# Nanobody design against a RelE/ParE family toxin

The target is a type II toxin-antitoxin system RelE/ParE family toxin from Alphaproteobacteria.

Target sequence (possibly a single domain): MTVRFTRRAIDDIARIFTYLDERSPAGAFSVKRALKRTIETIETFPMGGRVSGWKELRERPVSPYPYVVYWAVEGEDVLIIHIRHAARRPPE

Starting nanobody, numbered sequentially like the target: QVQLQESGGGLVQPGGSLRLSCAASGSIDIIIYSGWYRQTPGNQRELVATITRRGSTNYADSLKGRFTISRENAENTVYLQMNSLKPEDTAIYYCKYLVISPNLNMVDYWGQGTQVTVSS

Folding the sequences together gives this model.
């Protein structure tokens, strides 16, 4: 399996870390590590996680932080599509 | 491994302009965002501006209107246009890239810094 990122997912990561890197460098470091571990879990178990109501994408939280990763499996790829803050409403 | 090459610093009169550039080379992974920070002696580095891959910008509130960040897609180069320079803008300016490596690490790369001096 190859992990790839959509343009939307890259923009989501940028928004998260432009905010965190300035305000809480230690927090940003911890979230970066948790996001890495979450995506590695997705790469290993791409048919895991919960099927979301949004376009039937799969979702997994970035524990213990308030972020959720959305992905789909497309052939031999895991495509990371979106990353949102858990307090925000899931996309429609 | 990413290497950052900064240029464009120097000595300038008050009210003058400088354009800083920061070129990224090497094993170029996915760039999340790029930015400029500055540091004066005895103080922490402070944010000047950031720019995302799609061109969304963010500026320190105190610098709005005088500085403009931009980037050139084809060459992985980020620029800081600094206008109406004041003596308090004297600092070492650092560029930063946040990237995702192939092994999914999110890594900050920093330049060596370029001195900007605004004389009186």
């Amino acid at each position: 399996m190859t992990v790839r990122f959509t343009r939307r997912a890259i923009d989501d990561i940028a928004r998260i870390f432009t905010y965190l890197d300035e305000r809480s460098p230690a927090g940003a470091f911890s979230v970066k590590r948790a996001l890495k571990r979450t995506i590695e879990t997705i790469e290993t178990f791409p048919m895991g996680g919960r099927v979301s109501g949004w376009k039937e994408l799969r979702e997994r939280p970035v524990s213990p932080y308030p972020y959720v990763v959305y992905w789909a499996v497309e052939g031999e790829d895991v495509l990371i599509i979106h990353i949102r803050h858990a307090a925000r409403r899931p996309p429609e | 491994q990413v290497q950052l090459q900064e240029s464009g610093g120097g000595l300038v009169q008050p009210g003058g302009s400088l354009r800083l550039s920061c070129a990224a080379s090497g094993s170029i992974d996915i760039i999340i965002y790029s930015g400029w920070y500055r540091q004066t002696p005895g103080n922490q580095r402070e944010l000047v501006a950031t720019i995302t891959r799609r061109g969304s910008t963010n500026y320190a509130d105190s610098l709005k209107g005088r500085f403009t960040i931009s980037r050139e897609n084809a060459e992985n180069t980020v620029y800081l246009q600094m206008n109406s320079l004041k003596p308090e803008d004297t600092a070492i300016y650092y560029c930063k890239y946040l990237v995702i490596s192939p092994n999914l690490n999110m890594v900050d790369y920093w330049g060596q810094g370029t001195q900007v001096t605004v004389s009186s």

All structures and binding effects here come from computation rather than measurement.

## Leu104→Asp

Leu104→Asp, in the nanobody's CDR3, leaves predicted affinity about where it starts. Leucine lies against the target's Val3, Phe5 and Ile39, whereas aspartate leaves this hydrophobic patch and forms a salt bridge with target Lys36. Other contacts rearrange too, with binder Tyr37 gaining a hydrogen bond to target Asp21. The polar gains may offset the lost packing, and the starting design remains the parent sequence.

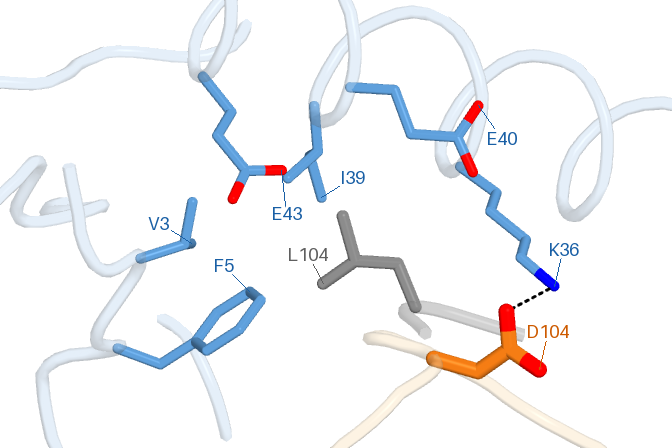
Leu104→Asp near target Val3, Phe5, Lys36 and Ile39, with the old side chain gray, the new one orange and target residues blue. In every panel, a dashed line is a polar contact in that particular model; the description keeps to bonds found in a majority of the models.

## Met106→Gln

The CDR3 mutation Met106→Gln brings a large predicted loss. Methionine rests against the target's Phe17, Lys32 and Leu35, and with glutamine the complex can no longer be modelled reliably. The side chains are similar in length, so a likely cause is the polar amide, which suits a largely hydrophobic surface poorly.

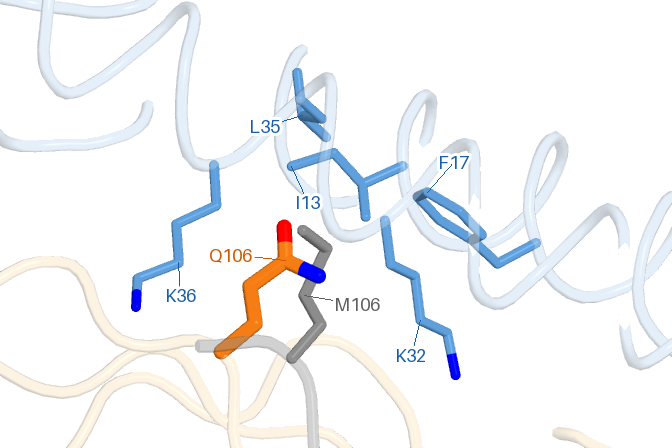
Met106→Gln with target Phe17, Lys32 and Leu35.

## Met106→Glu

With Met106→Glu, predicted affinity falls steeply. No dependable binding arrangement emerges, although glutamate could in principle pair with target Lys32. The inference is that a nearby opposite charge cannot make up for placing a carboxylate beside the target's Phe17 and Leu35. Methionine stays.

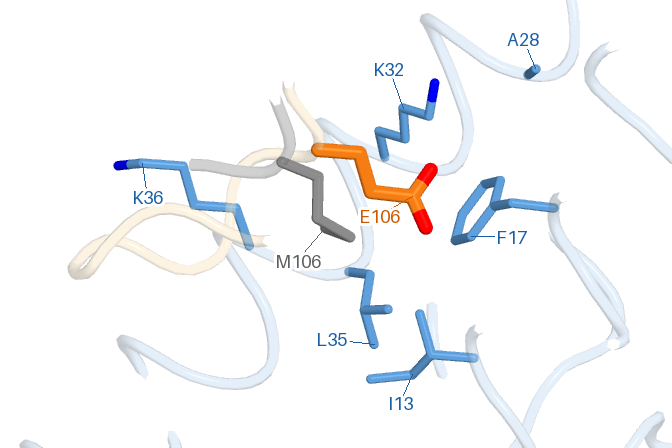
Met106→Glu, overlaid on the parent's pose, with target Phe17, Lys32 and Leu35.

## Arg54→Asn

The candidate carrying Arg54→Asn in CDR2 ranks level with the parent sequence. Arginine lies against target Asp11 and forms a salt bridge with it. Asparagine keeps the contact through a neutral hydrogen bond, while binder Ile32 loses touch with target Ile10. The positive charge appears dispensable, perhaps because water competes well for this kind of ion pair.

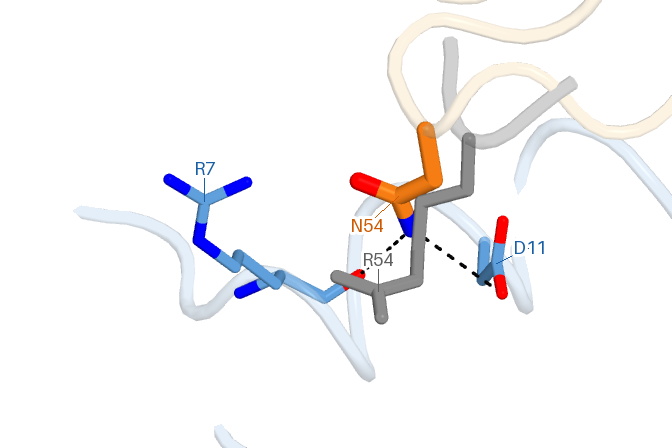
Arg54→Asn with target Arg7 and Asp11.

## Tyr33→Val

Tyr33→Val, in CDR1, makes no appreciable difference to predicted affinity. Tyrosine touches the target's Phe17 and Thr18 and hydrogen-bonds to its Asp21, while the much smaller valine instead meets Ala14 on the same helix. A modest nonpolar contact seems to serve as well as the ring and hydroxyl together. The parent sequence is unchanged.

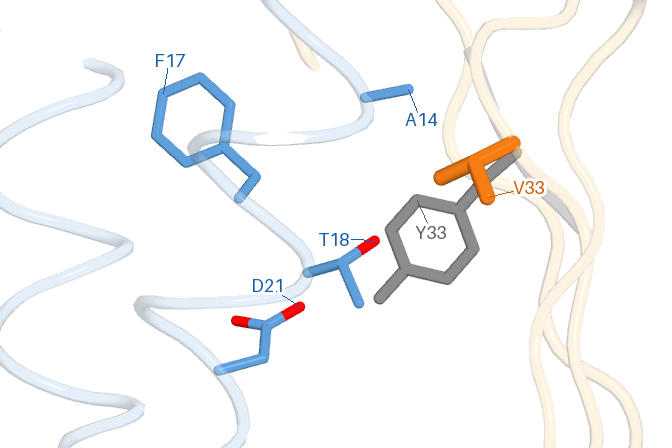
Tyr33→Val with target Ala14, Phe17, Thr18 and Asp21.

## Arg54→Tyr

Predicted affinity rises with Arg54→Tyr. The salt bridge to target Asp11 goes, and tyrosine settles against the target's Arg7 and Ile10, making a backbone hydrogen bond with Arg7. Binder Thr52 gains a hydrogen bond to Asp11, while binder Ile30, Tyr33 and Leu47 each give up some packing.

An aromatic ring can cover both a branched hydrocarbon and the long stem of an arginine. This plausibly explains why tyrosine helps where asparagine, which stays with target Asp11, does not. The candidate becomes the parent sequence.

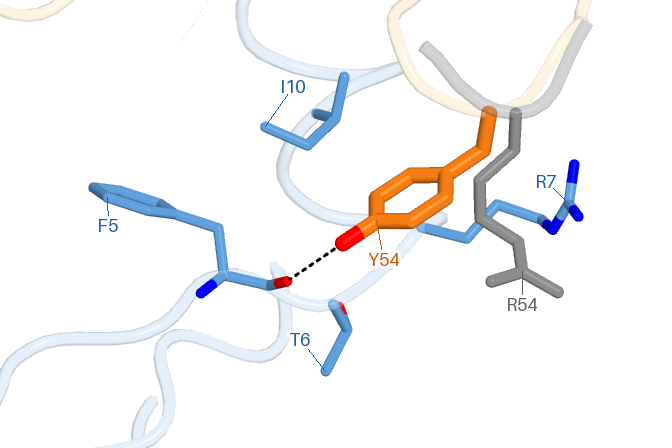
Arg54→Tyr, with the earlier binder overlaid on the new pose, beside target Phe5, Thr6, Arg7 and Ile10.

## Lys96→Ser

Lys96→Ser, at the base of CDR3, ranks far worse than the new parent sequence. Lysine forms a salt bridge with target Asp21, but the short serine makes no lasting contact with the target. The binder shifts, and contacts change in both CDR1 and CDR3.

Binder Asp108 also lies near target Asp21, so the lysine may both anchor the complex and temper the repulsion between these acids. Unlike the original salt bridge at position 54, this one appears important, and Lys96 is retained.

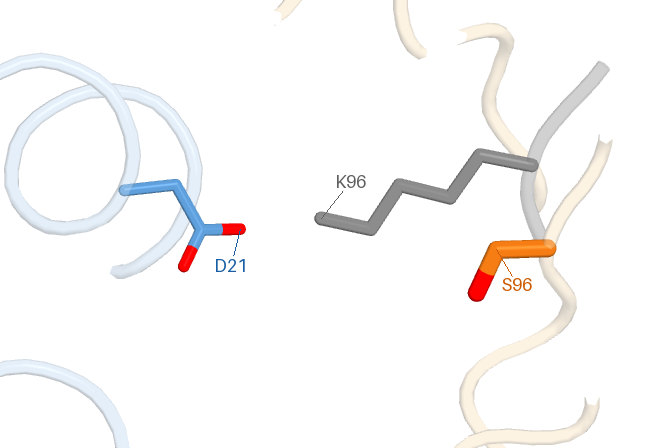
Lys96→Ser with target Asp21.

## Leu98→Phe

For the CDR3 mutation Leu98→Phe, predicted affinity is essentially unchanged. Leucine touches target Phe17, and phenylalanine extends that contact to the target's Ile13 and Lys32. Framework Leu47 of the binder also regains target Glu22. There is evidently room for a ring, but the wider contact brings no modelled advantage, so leucine stays.

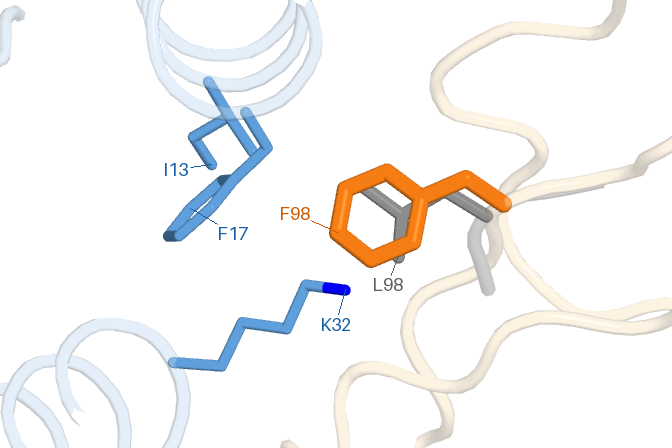
Leu98→Phe with target Ile13, Phe17 and Lys32.

## Ile30→Gly

A predicted gain follows from Ile30→Gly in CDR1. In the parent sequence, isoleucine touches target Phe5. Glycine has no persistent contact with the target, although binder Thr52 now reaches target Ile10.

These contacts do not fully explain the result. Removing a bulky side chain may ease crowding, or glycine's flexible backbone may let the loops seat more comfortably. This candidate, with both Gly30 and Tyr54, becomes the parent sequence.

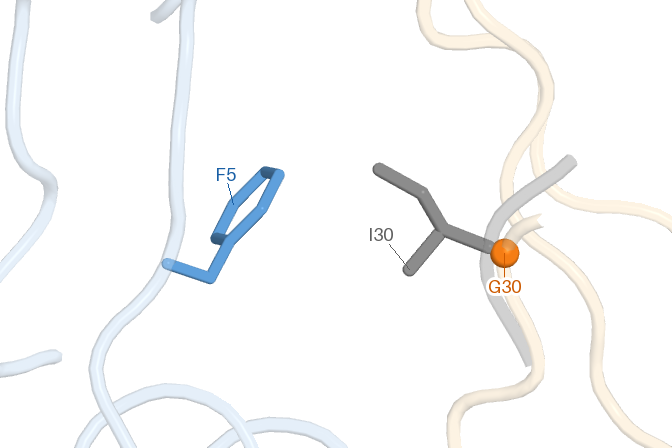
Ile30→Gly with target Phe5.

## Ile32→Val

Ile32→Val, also in CDR1, yields neither a predicted gain nor a loss. Both side chains sit against Ile10, Ile13 and Ala14 of the target helix, suggesting that the smaller branched residue is enough to cover this patch. Binder Lys96 comes near the like-charged target Lys32 without an evident net cost. The mutation is not carried forward.

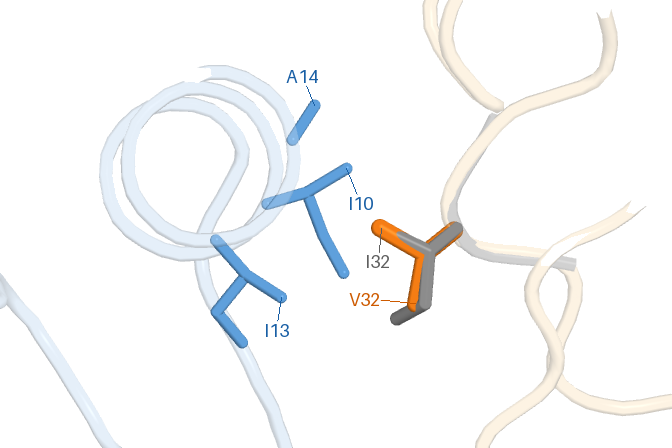
Ile32→Val with target Ile10, Ile13 and Ala14.

## Tyr33→Phe

Tyr33→Phe ranks about the same as the parent sequence. In this background tyrosine touches the target's Ala14 and Thr18, and phenylalanine keeps both contacts. Binder Tyr37 picks up a hydrogen bond to target Asp21, and binder Lys96 again approaches target Lys32. As with valine, the hydroxyl at position 33 looks optional, but removing it offers no advantage.

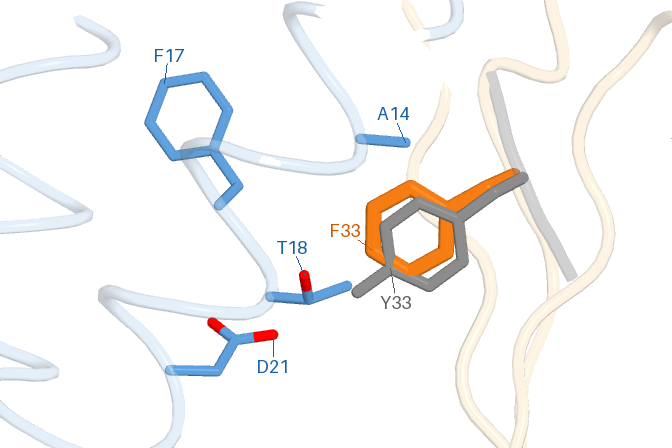
Tyr33→Phe with target Ala14, Phe17, Thr18 and Asp21.

## Met106→Leu

Predicted affinity holds steady with Met106→Leu. Methionine here contacts the target's Lys32 and Leu35, and leucine keeps these while adding target Phe17. Set against the large predicted losses with glutamine and glutamate in the starting design, this suggests that the position needs hydrophobic character rather than methionine specifically. The parent sequence keeps Met106.

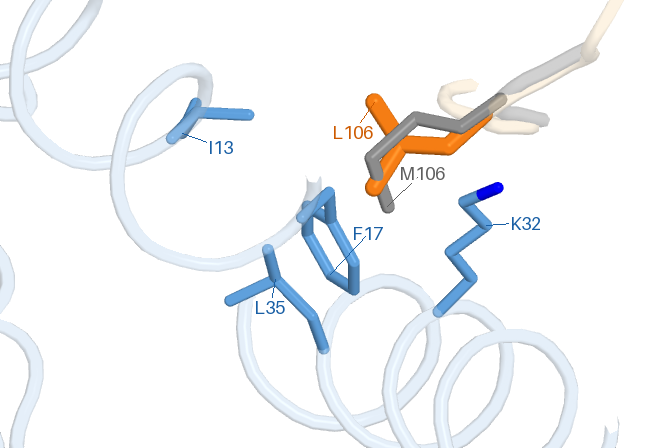
Met106→Leu with target Ile13, Phe17, Lys32 and Leu35.

## Leu104→Ile

Predicted affinity is lower with Leu104→Ile. Leucine now lies against the target's Val3, Ile39 and Glu40, and isoleucine exchanges the Glu40 contact for target Lys36. Elsewhere, binder Tyr33 hydrogen-bonds to target Asp21 and binder Lys96 nears target Lys32.

That approach of like charges also occurs in neutral candidates, so it is a weak explanation. Branching close to the backbone may suit this loop poorly, which would fit the earlier tolerance of aspartate, branched farther out like leucine. The aspartate result comes from a different parent, however, so this is tentative. Leucine stays.

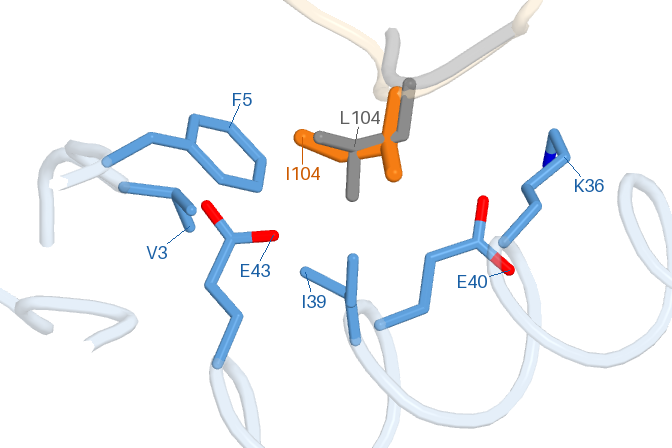
Leu104→Ile with target Val3, Lys36, Ile39 and Glu40.

## Tyr33→Trp

The Tyr33→Trp candidate ranks worse. Tryptophan meets the same target residues as tyrosine, Ala14 and Thr18, but binder Leu98 loses its contact with target Phe17. Since valine and phenylalanine are tolerated, the larger indole may exceed the available space and disturb the neighboring CDR3. The mutation is dropped.

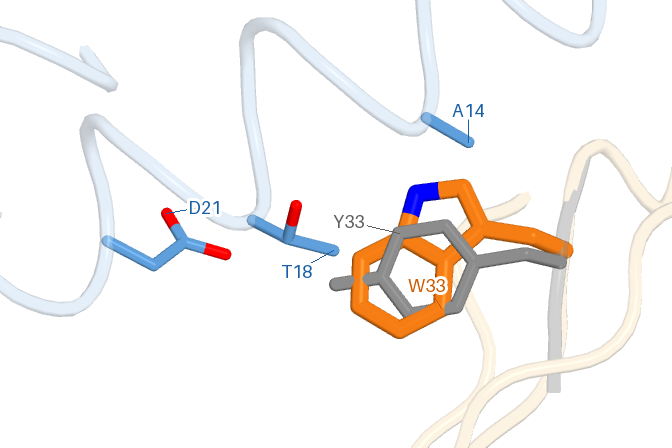
Tyr33→Trp with target Ala14, Thr18 and Asp21.

## Asn103→Thr

Swapping in Asn103→Thr in CDR3 leaves the ranking much the same. Either side chain only grazes the target's Lys36 and Glu40, as expected for a position at the rim of the interface. Binder Tyr33 gains a hydrogen bond to target Asp21 with no predicted benefit, and the parent sequence stands.

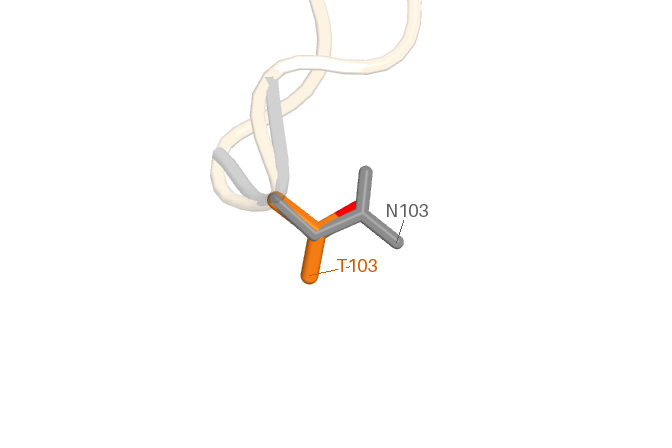
Asn103→Thr, with no target residue near enough to be drawn.

## Ser56→Tyr

Ser56→Tyr, in CDR2, results in a predicted loss. Serine hydrogen-bonds to target Asp11, which tyrosine only brushes. Binder Thr52 also loses target Ile10, and binder Tyr54 loses its backbone hydrogen bond with target Arg7, though binder Leu104 gains target Phe5. The large ring probably cannot place its hydroxyl where serine does and unsettles the rest of CDR2. Serine is kept.

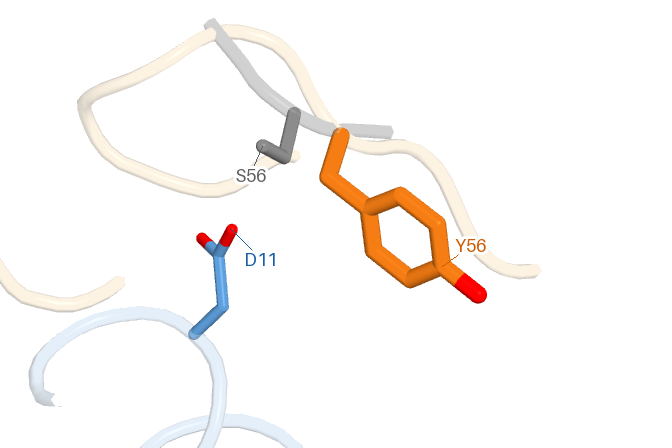
Ser56→Tyr with target Asp11.

## The resulting design

The best design carries Ile30→Gly + Arg54→Tyr, each a predicted gain when introduced. It ranks far better than the starting nanobody, and its interface is modelled with confidence.

Final sequence: QVQLQESGGGLVQPGGSLRLSCAASGSIDGIIYSGWYRQTPGNQRELVATITRYGSTNYADSLKGRFTISRENAENTVYLQMNSLKPEDTAIYYCKYLVISPNLNMVDYWGQGTQVTVSS

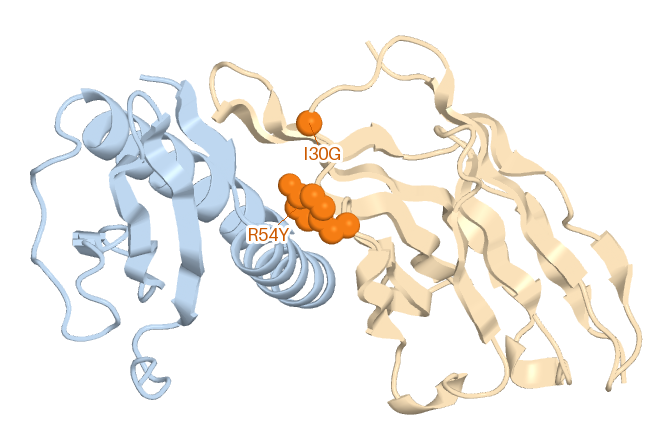
The whole final complex, with the target pale blue, the binder pale orange and the changes at positions 30 and 54 as orange spheres.

## What this target wants from a binder

The predictions favor nonpolar coverage of the target's helices and adjacent strand, supported by a few well-placed polar groups. Two CDR3 positions are the most sensitive of those tested: Lys96, whose positive charge pairs with target Asp21, and position 106, which favors methionine or leucine against target Lys32 and Leu35. Binder Leu98, Ile100 and Leu104 extend the nonpolar surface over target Phe17, Phe5, Val3 and Ile39. Binder Asp108 forms a salt bridge with target Lys32, though its contribution is untested.

In CDR2, the predictions favor tyrosine at 54, lying against target Arg7 and Ile10 and hydrogen-bonding to the backbone of target Phe5, with the small Ser56 serving target Asp11. In CDR1, they favor glycine over isoleucine at 30, accept isoleucine or valine at 32, and tolerate valine, phenylalanine or tyrosine at 33.

They argue most strongly against glutamine or glutamate at 106 and against trading Lys96 for serine. They also disfavor tryptophan at 33, tyrosine at 56 and isoleucine at 104. Extra contact alone is a poor guide here: enlarging Leu98 adds contacts without a predicted gain, while removing the Ile30 side chain raises predicted affinity.